User: The target is a DUF1934 domain-containing protein from Oscillospiraceae, or one domain of it: MEERYIITVIGKQTVDGESDKIEVFTAGDMTVEDGRITITYPEYPEDRPELKTETTVTLENGVLSIDRQGEMSSHLILEKGKRHECLYNTPMGQMFIGIFTDDIKVDLDEHGGAITAAYQLDFNRTVVSYNEFYISVKEK

The starting design is a 67-residue minibinder: SREEILRALREAMEPLSERLAVLQERAERGEASPEDEEEIERIKGMLAYLAIKYDFVLRMAQRRRRQ

A model of the two together, with the target as the first chain:
Amino acid sequence: MEERYIITVIGKQTVDGESDKIEVFTAGDMTVEDGRITITYPEYPEDRPELKTETTVTLENGVLSIDRQGEMSSHLILEKGKRHECLYNTPMGQMFIGIFTDDIKVDLDEHGGAITAAYQLDFNRTVVSYNEFYISVKEK
Amino acid sequence: SREEILRALREAMEPLSERLAVLQERAERGEASPEDEEEIERIKGMLAYLAIKYDFVLRMAQRRRRQ
Repeated sequence: MEERYIITVIGKQTVDGESDKIEVFTAGDMTVEDGRITITYPEYPEDRPELKTETTVTLENGVLSIDRQGEMSSHLILEKGKRHECLYNTPMGQMFIGIFTDDIKVDLDEHGGAITAAYQLDFNRTVVSYNEFYISVKEK
Repeated sequence: SREEILRALREAMEPLSERLAVLQERAERGEASPEDEEEIERIKGMLAYLAIKYDFVLRMAQRRRRQ
């Protein structure tokens, strides 16, 4: 709705021993209702702004969900010490990717803060990547 | 360039997706051999690997727009 917050996202991914990082700095929003925190923000492709991605990060009862809707779509479920199967919808079709969450740290309330998570992505239980996710929220 | 990487990943995924579709249709007709089933799983693994990389590279592109 209104973009009342500044959102910073840092993602790290390691595949075959090689690491890459992304950084997102954008405006977004956050709501807190009944123990559920919801953060929303858009991402725009450099050369195709009409193909924006809407990202929703939800934290409830120790479960962190990351929903991305755009050229690719996915709904990642991160729960410390557990594996979830997540559906990836790509231009080339659907596939199931496993996600095992090593850790989630939360220091966030209705005024802002941060969440970090460390997790692994696998196919058929063979690890493909190691990932770190950081998101911070600051009032404008 | 990032767009060149995305293009290369799509080009790698496309023939795998086409082959997978042929094999899956064969399996739906009850005509898949054990070798076909092994190839299906191998292709799914390759597509998963490529899709995980594609998703991450796509996010890198969006970072640059905000600068």

Where does it sit?

Model: Its second helix lies across the target's strands, meeting Ile22 and a hydrophobic patch around Met95, Ile97, Leu121 and Phe123. Its first helix rests on the target's loop residue Met92. All structures and outcomes here are model predictions, plausible but untested by experiment.

User: Binder Ser17, in the first helix, touches target Met92. Binder Tyr49, in the second, touches target Val15 and hydrogen-bonds to Asp16. What do Ser17Met and Tyr49Phe do?

Model: Together they are predicted to diminish binding sharply. Met17 still meets Met92, and Phe49 adds target Val128 but loses the hydrogen bond. Either crowding at 17 or the missing hydroxyl could be responsible.

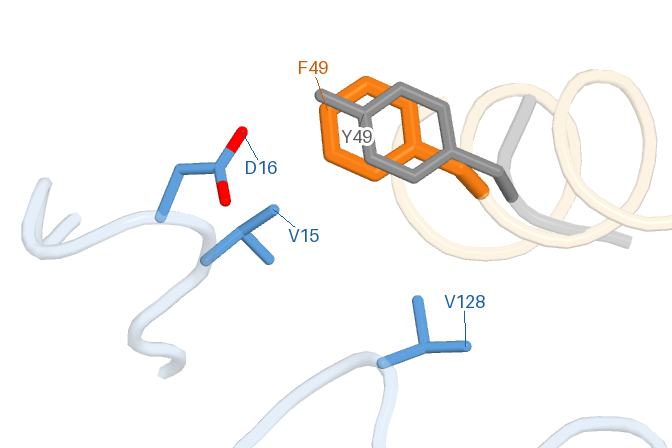
Tyr49Phe beside target Val15, Asp16 and Val128, with the old side chain gray, the new one orange and target residues blue. Throughout, dashed lines are the polar contacts of just the one model drawn; the text counts only contacts that most of the models share.

User: Ala48, in the second helix, rests against target Phe123. What about Ala48Val?

Model: This mutation is predicted to boost binding and gives the new working design. Val48 reaches target Met95 and Ile97 as well as Phe123. Its extra methyl groups probably fill the hydrophobic patch better, though a few contacts elsewhere are lost.

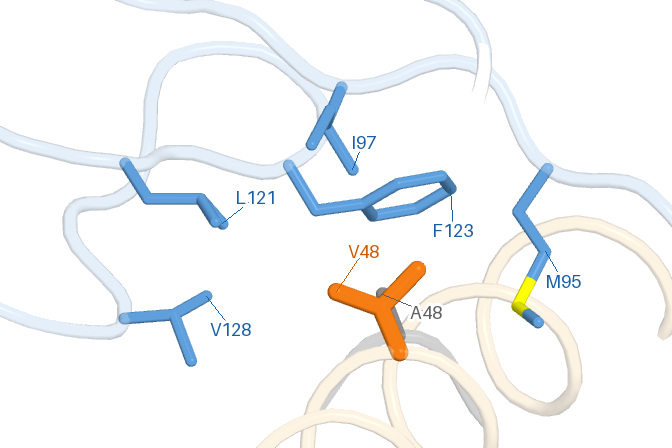
Ala48Val among target Met95, Ile97, Leu121, Phe123 and Val128.

User: Next are Leu58Trp, Arg59Val and Arg65Leu. Leu58 and Arg65 graze target Glu71 and Glu46, respectively. Arg59 lies against target Ile22 and Arg68 and forms a salt bridge with Glu43.

Model: Predicted binding falls steeply, and the model cannot place the binder reliably. Removing two positive charges near glutamates may hurt, as may the bulky tryptophan.

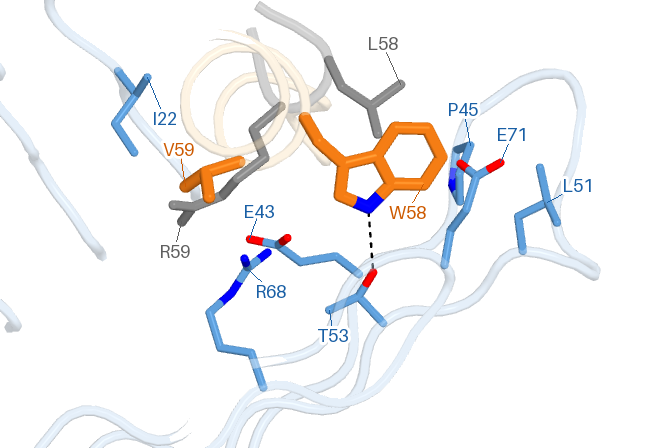
Leu58Trp and Arg59Val near target Ile22, Glu43, Arg68 and Glu71.

User: What if Val48Ala trims that contact with the hydrophobic patch, while Phe56Tyr alters the ring lying on target Lys12, Gln13 and Asp20 through Ile22?

Model: The pair is predicted to diminish binding greatly, leaving no dependable pose. This variant is simply the starting design with Tyr56, which suggests the added hydroxyl fits poorly against these strands.

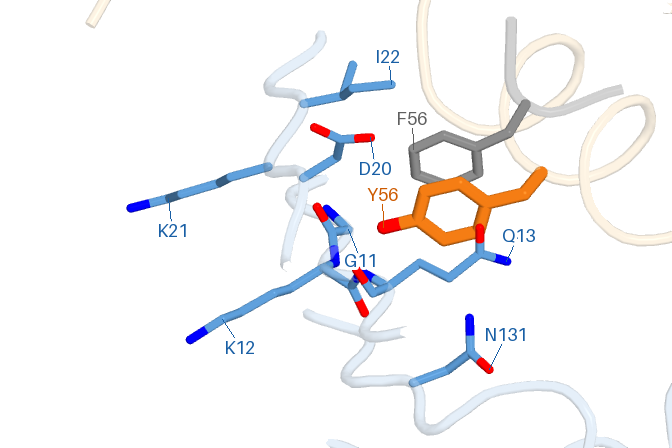
Phe56Tyr beside target Gly11 through Gln13 and Asp20 through Ile22.

User: In the working design, Ser17 touches target Met92 and hydrogen-bonds to its backbone. How does Ser17Leu fare alone?

Model: A large loss of binding is predicted. Leu17 keeps touching Met92 but cannot make that hydrogen bond. Given the methionine variant too, there may be little room here.

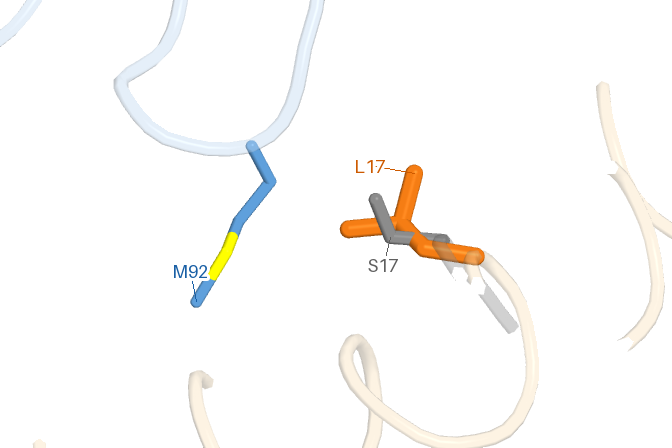
Ser17Leu next to target Met92.

User: Met60 contacts target Asp20 and Ile22. Gln62, in the binder's tail, hydrogen-bonds to target Glu43 and the Tyr44 backbone. What about Met60Leu with Gln62Ala?

Model: They are predicted to diminish binding. Leu60 only brushes target Lys21 and Ile22, and Ala62 only skims Glu43 through Glu46. The lost hydrogen bonds are a plausible cause, though neither mutation is isolated.

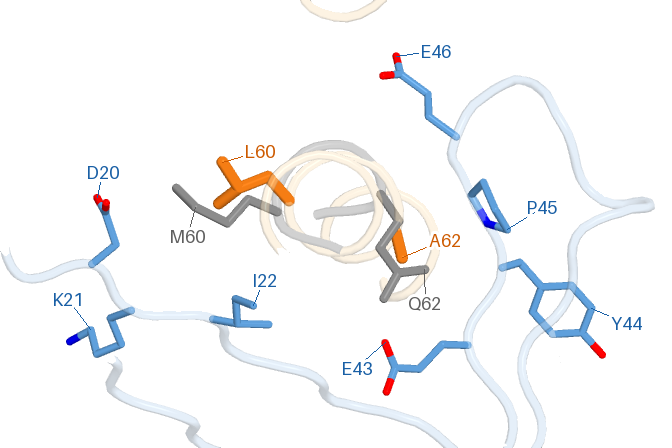
Gln62Ala and Met60Leu near target Asp20 through Ile22 and Glu43 through Glu46.

User: Leu58 makes only glancing contact with target Glu71. What does Leu58Ala do?

Model: The model predicts weaker binding. Ala58 has no lasting target contact, binder Phe56 loses target Lys12, and binder Asp55 gains a salt bridge with target Arg68. These shifts do not clearly explain the result.

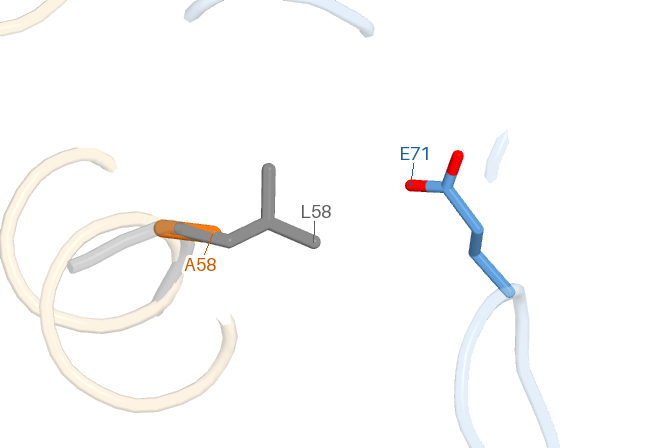
Leu58Ala beside target Glu71.

User: Now take Lys44Pro, Met60Val and Arg63Ile. Lys44 touches target Phe123, Met60 touches Asp20 and Ile22, and Arg63 touches Glu23.

Model: This set is predicted to diminish binding severely. Pro44 stays on Phe123, Val60 hardly reaches Ile22, and Ile63 moves to target Phe25. Proline may distort the second helix, which would fit binder Val48 losing target Ile97.

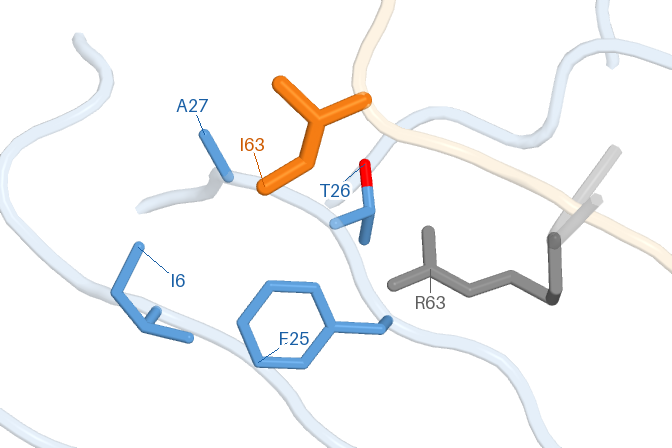
Arg63Ile near target Phe25, Thr26 and Ala27, with the old binder superimposed on the new pose.

User: Tyr49 lies against target Val15 and Asp16, hydrogen-bonding to the latter. What about Tyr49Lys?

Model: Predicted binding is essentially unchanged, so Tyr49 stays. Lys49 keeps both neighbors, adds target Val128 and forms a salt bridge with Asp16. A long side chain with a polar tip seems sufficient here.

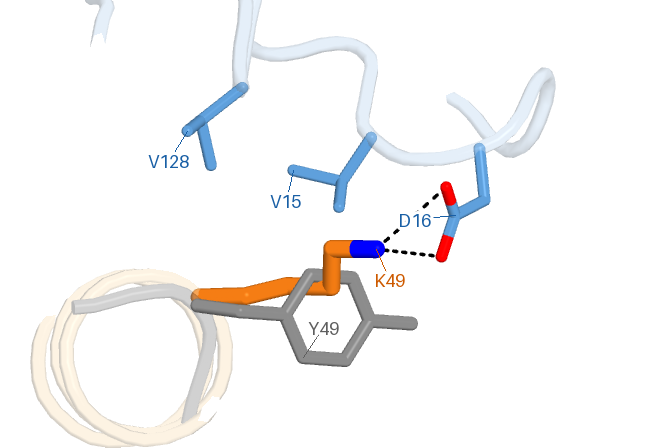
Tyr49Lys beside target Val15, Asp16 and Val128.

User: And Phe56Tyr with Met60Phe? Both original residues touch target Asp20 and Ile22, and Phe56 also meets Lys12, Gln13 and Lys21.

Model: The combination is predicted to diminish binding. Tyr56 keeps those neighbors except Lys12, while Phe60 merely grazes Lys21 and Ile22. The larger side chains may sit less snugly on the strands.

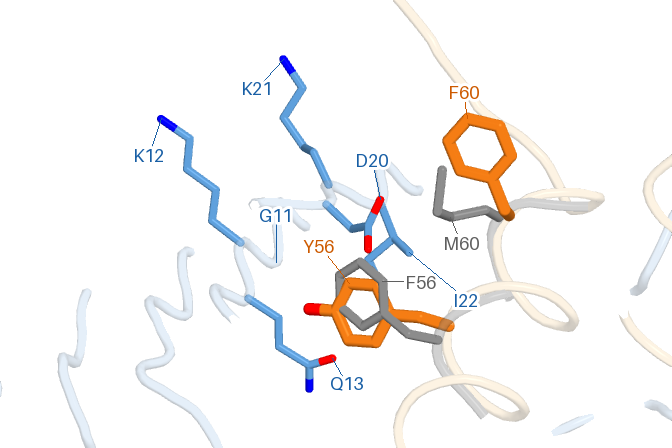
Phe56Tyr and Met60Phe near target Gln13, Asp20, Lys21 and Ile22.

User: Binder Glu3 sits near the like-charged target Asp47, and binder Lys53 touches target Val15. What follows from Glu3Arg and Lys53Pro?

Model: Binding is predicted to drop heavily. Arg3 forms a salt bridge with Asp47, but Pro53 leaves Val15 and only brushes target Gln13. A mid-helix proline breaks backbone hydrogen bonding, which probably outweighs the new charge pair.

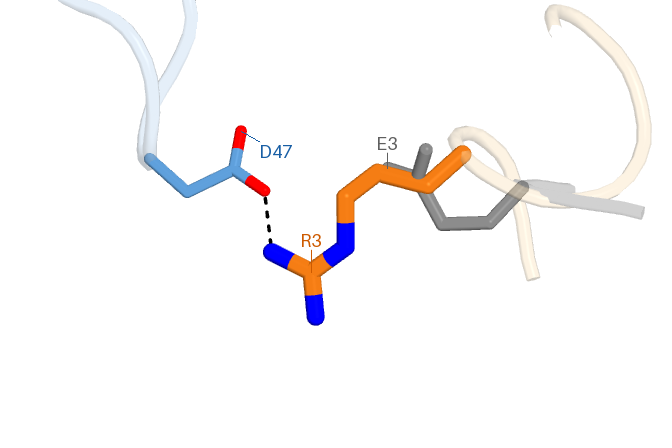
Glu3Arg next to target Asp47.

User: What about Lys44Tyr, Lys53Glu and Tyr54Phe? The originals touch target Phe123, Val15 and Met72, respectively.

Model: The variant is predicted to diminish binding drastically, and its placement becomes uncertain. Glu53 might be repelled by target Asp16 and Glu18, but the three effects cannot be separated.

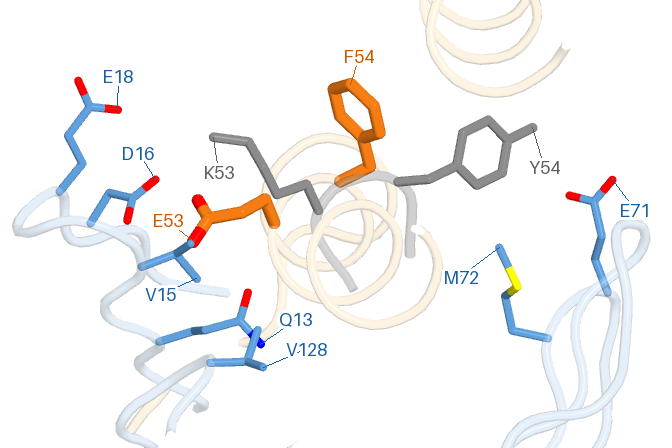
Tyr54Phe and Lys53Glu near target Val15, Asp16, Glu18, Glu71 and Met72, with the variant superimposed on the earlier pose.

User: Arg10, in the first helix, forms a salt bridge with target Glu71. Ile52, in the second, contacts target Tyr88, Leu121 and Val128. How do Arg10Tyr and Ile52Val fare?

Model: They are predicted to boost binding, and both join the working design. Tyr10 trades the salt bridge for packing against target Pro91 and Met92, while Val52 keeps the same neighbors. The ring may grip the loop better, or the smaller valine may let the helix settle.

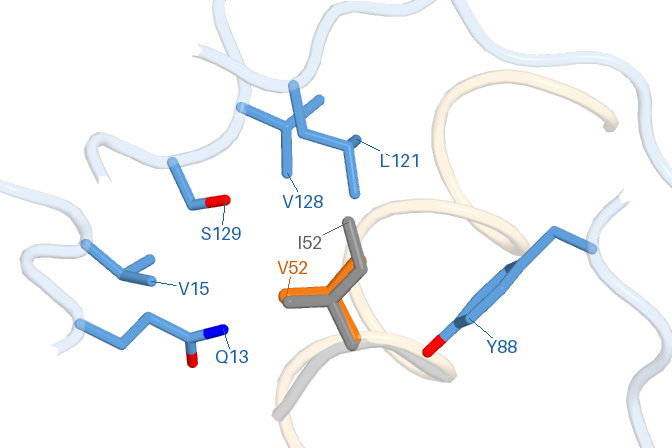
Ile52Val among target Tyr88, Leu121 and Val128.

User: Consider Asp55Ala, Phe56Tyr and Arg63Glu. Asp55 touches target Met72, Phe56 covers Gln13 and Asp20 through Ile22, and Arg63 now skims Tyr44 and Pro45.

Model: The prediction is far weaker binding. The binder shifts, and none of the new residues keeps a stable target contact. Tyr56 is again suspect, and Glu63 brings negative charge toward an acidic target loop.

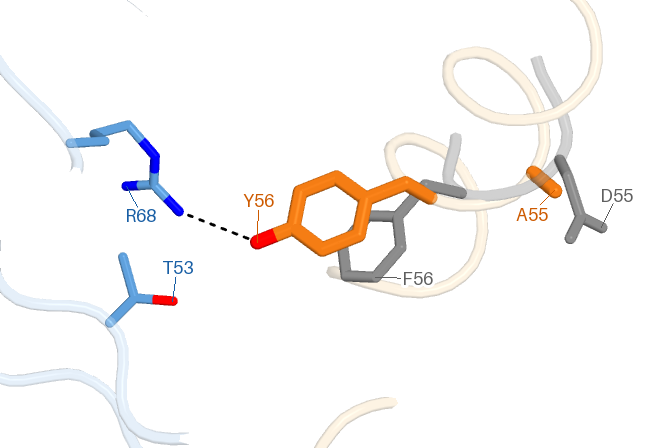
Phe56Tyr and Asp55Ala near target Thr53 and Arg68, with the old binder superimposed on the new pose.

User: What about Ser17Gly, Asp55Glu and Met60Leu? Ser17 touches target Met92, Asp55 touches Met72, and Met60 touches Asp20 and Ile22.

Model: This trio is predicted to boost binding and is carried forward. Glu55 keeps Met72 and adds a salt bridge with target Arg68 and a hydrogen bond to Tyr88. Gly17 scarcely meets Met92, and Leu60 rests on Ile22. Glutamate's longer reach is an appealing explanation, though the credit may be shared.

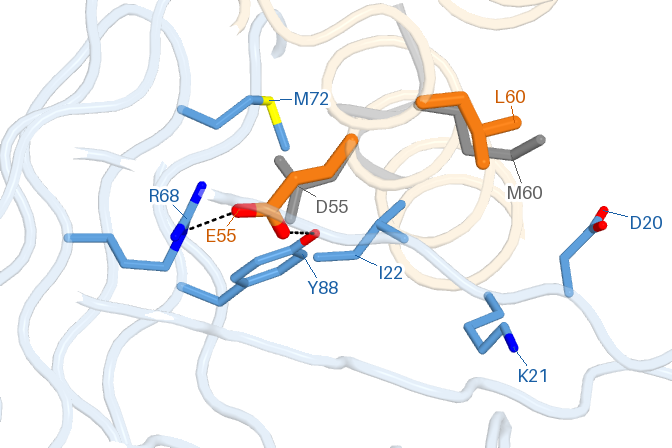
Asp55Glu and Met60Leu near target Ile22, Arg68, Met72 and Tyr88.

User: Met13, in the first helix, now lies against target Pro91 and Met92. What does Met13Thr do?

Model: It is predicted to diminish binding substantially. Thr13 retains only Met92, and binder Tyr10 also loses Pro91. The short, polar threonine probably cannot cover this hydrophobic loop.

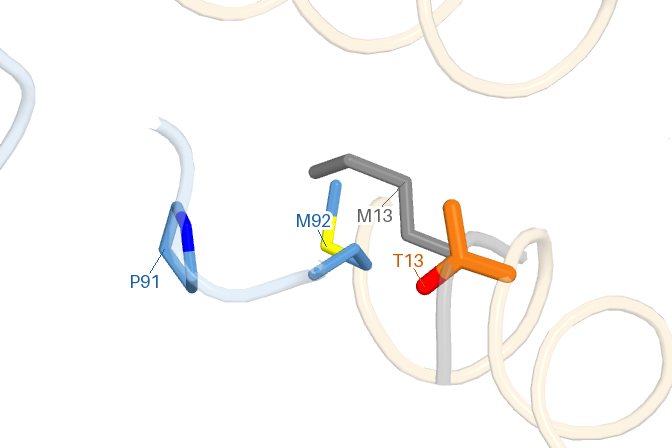
Met13Thr beside target Pro91 and Met92.

User: Which design comes out best?

Model: The one carrying Arg10Tyr, Ser17Gly, Ala48Val, Ile52Val, Asp55Glu and Met60Leu, with a confidently modelled interface and far better predicted binding than the start: SREEILRALYEAMEPLGERLAVLQERAERGEASPEDEEEIERIKGMLVYLAVKYEFVLRLAQRRRRQ

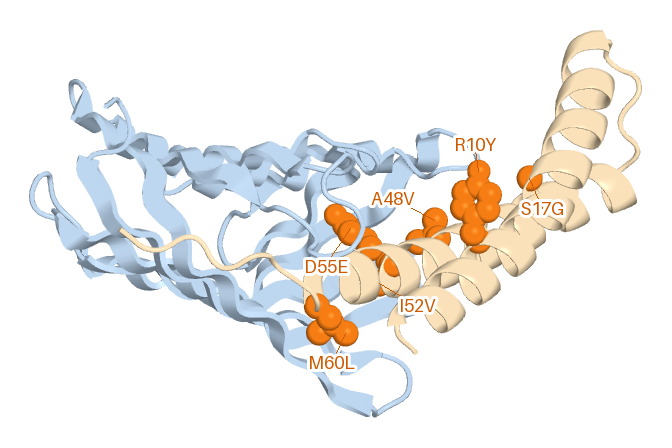
The final complex, with the target pale blue, the binder pale orange and side chains that differ from the start as orange spheres.

User: So what does this target want from a binder?

Model: The predictions favor compact hydrophobic residues at binder positions 48 and 52, with Val48 on target Met95, Ile97 and Phe123, and Val52 on Tyr88, Leu121 and Val128. They favor Phe56 against the strands around target Gln13 and Ile22. The target's Pro91 and Met92 loop suits Met13, probably Tyr10, and a small residue at 17.

Among polar contacts, the favored design has Glu55 reaching target Arg68 and Tyr88, and Arg59 and Gln62 facing target Glu43. Binder position 49 accepts tyrosine or lysine toward target Asp16.

The predictions argue against bulk at 17, threonine at 13, alanine at 58 and tyrosine at 56. Prolines in the second helix also look best avoided, though they appear only alongside other mutations.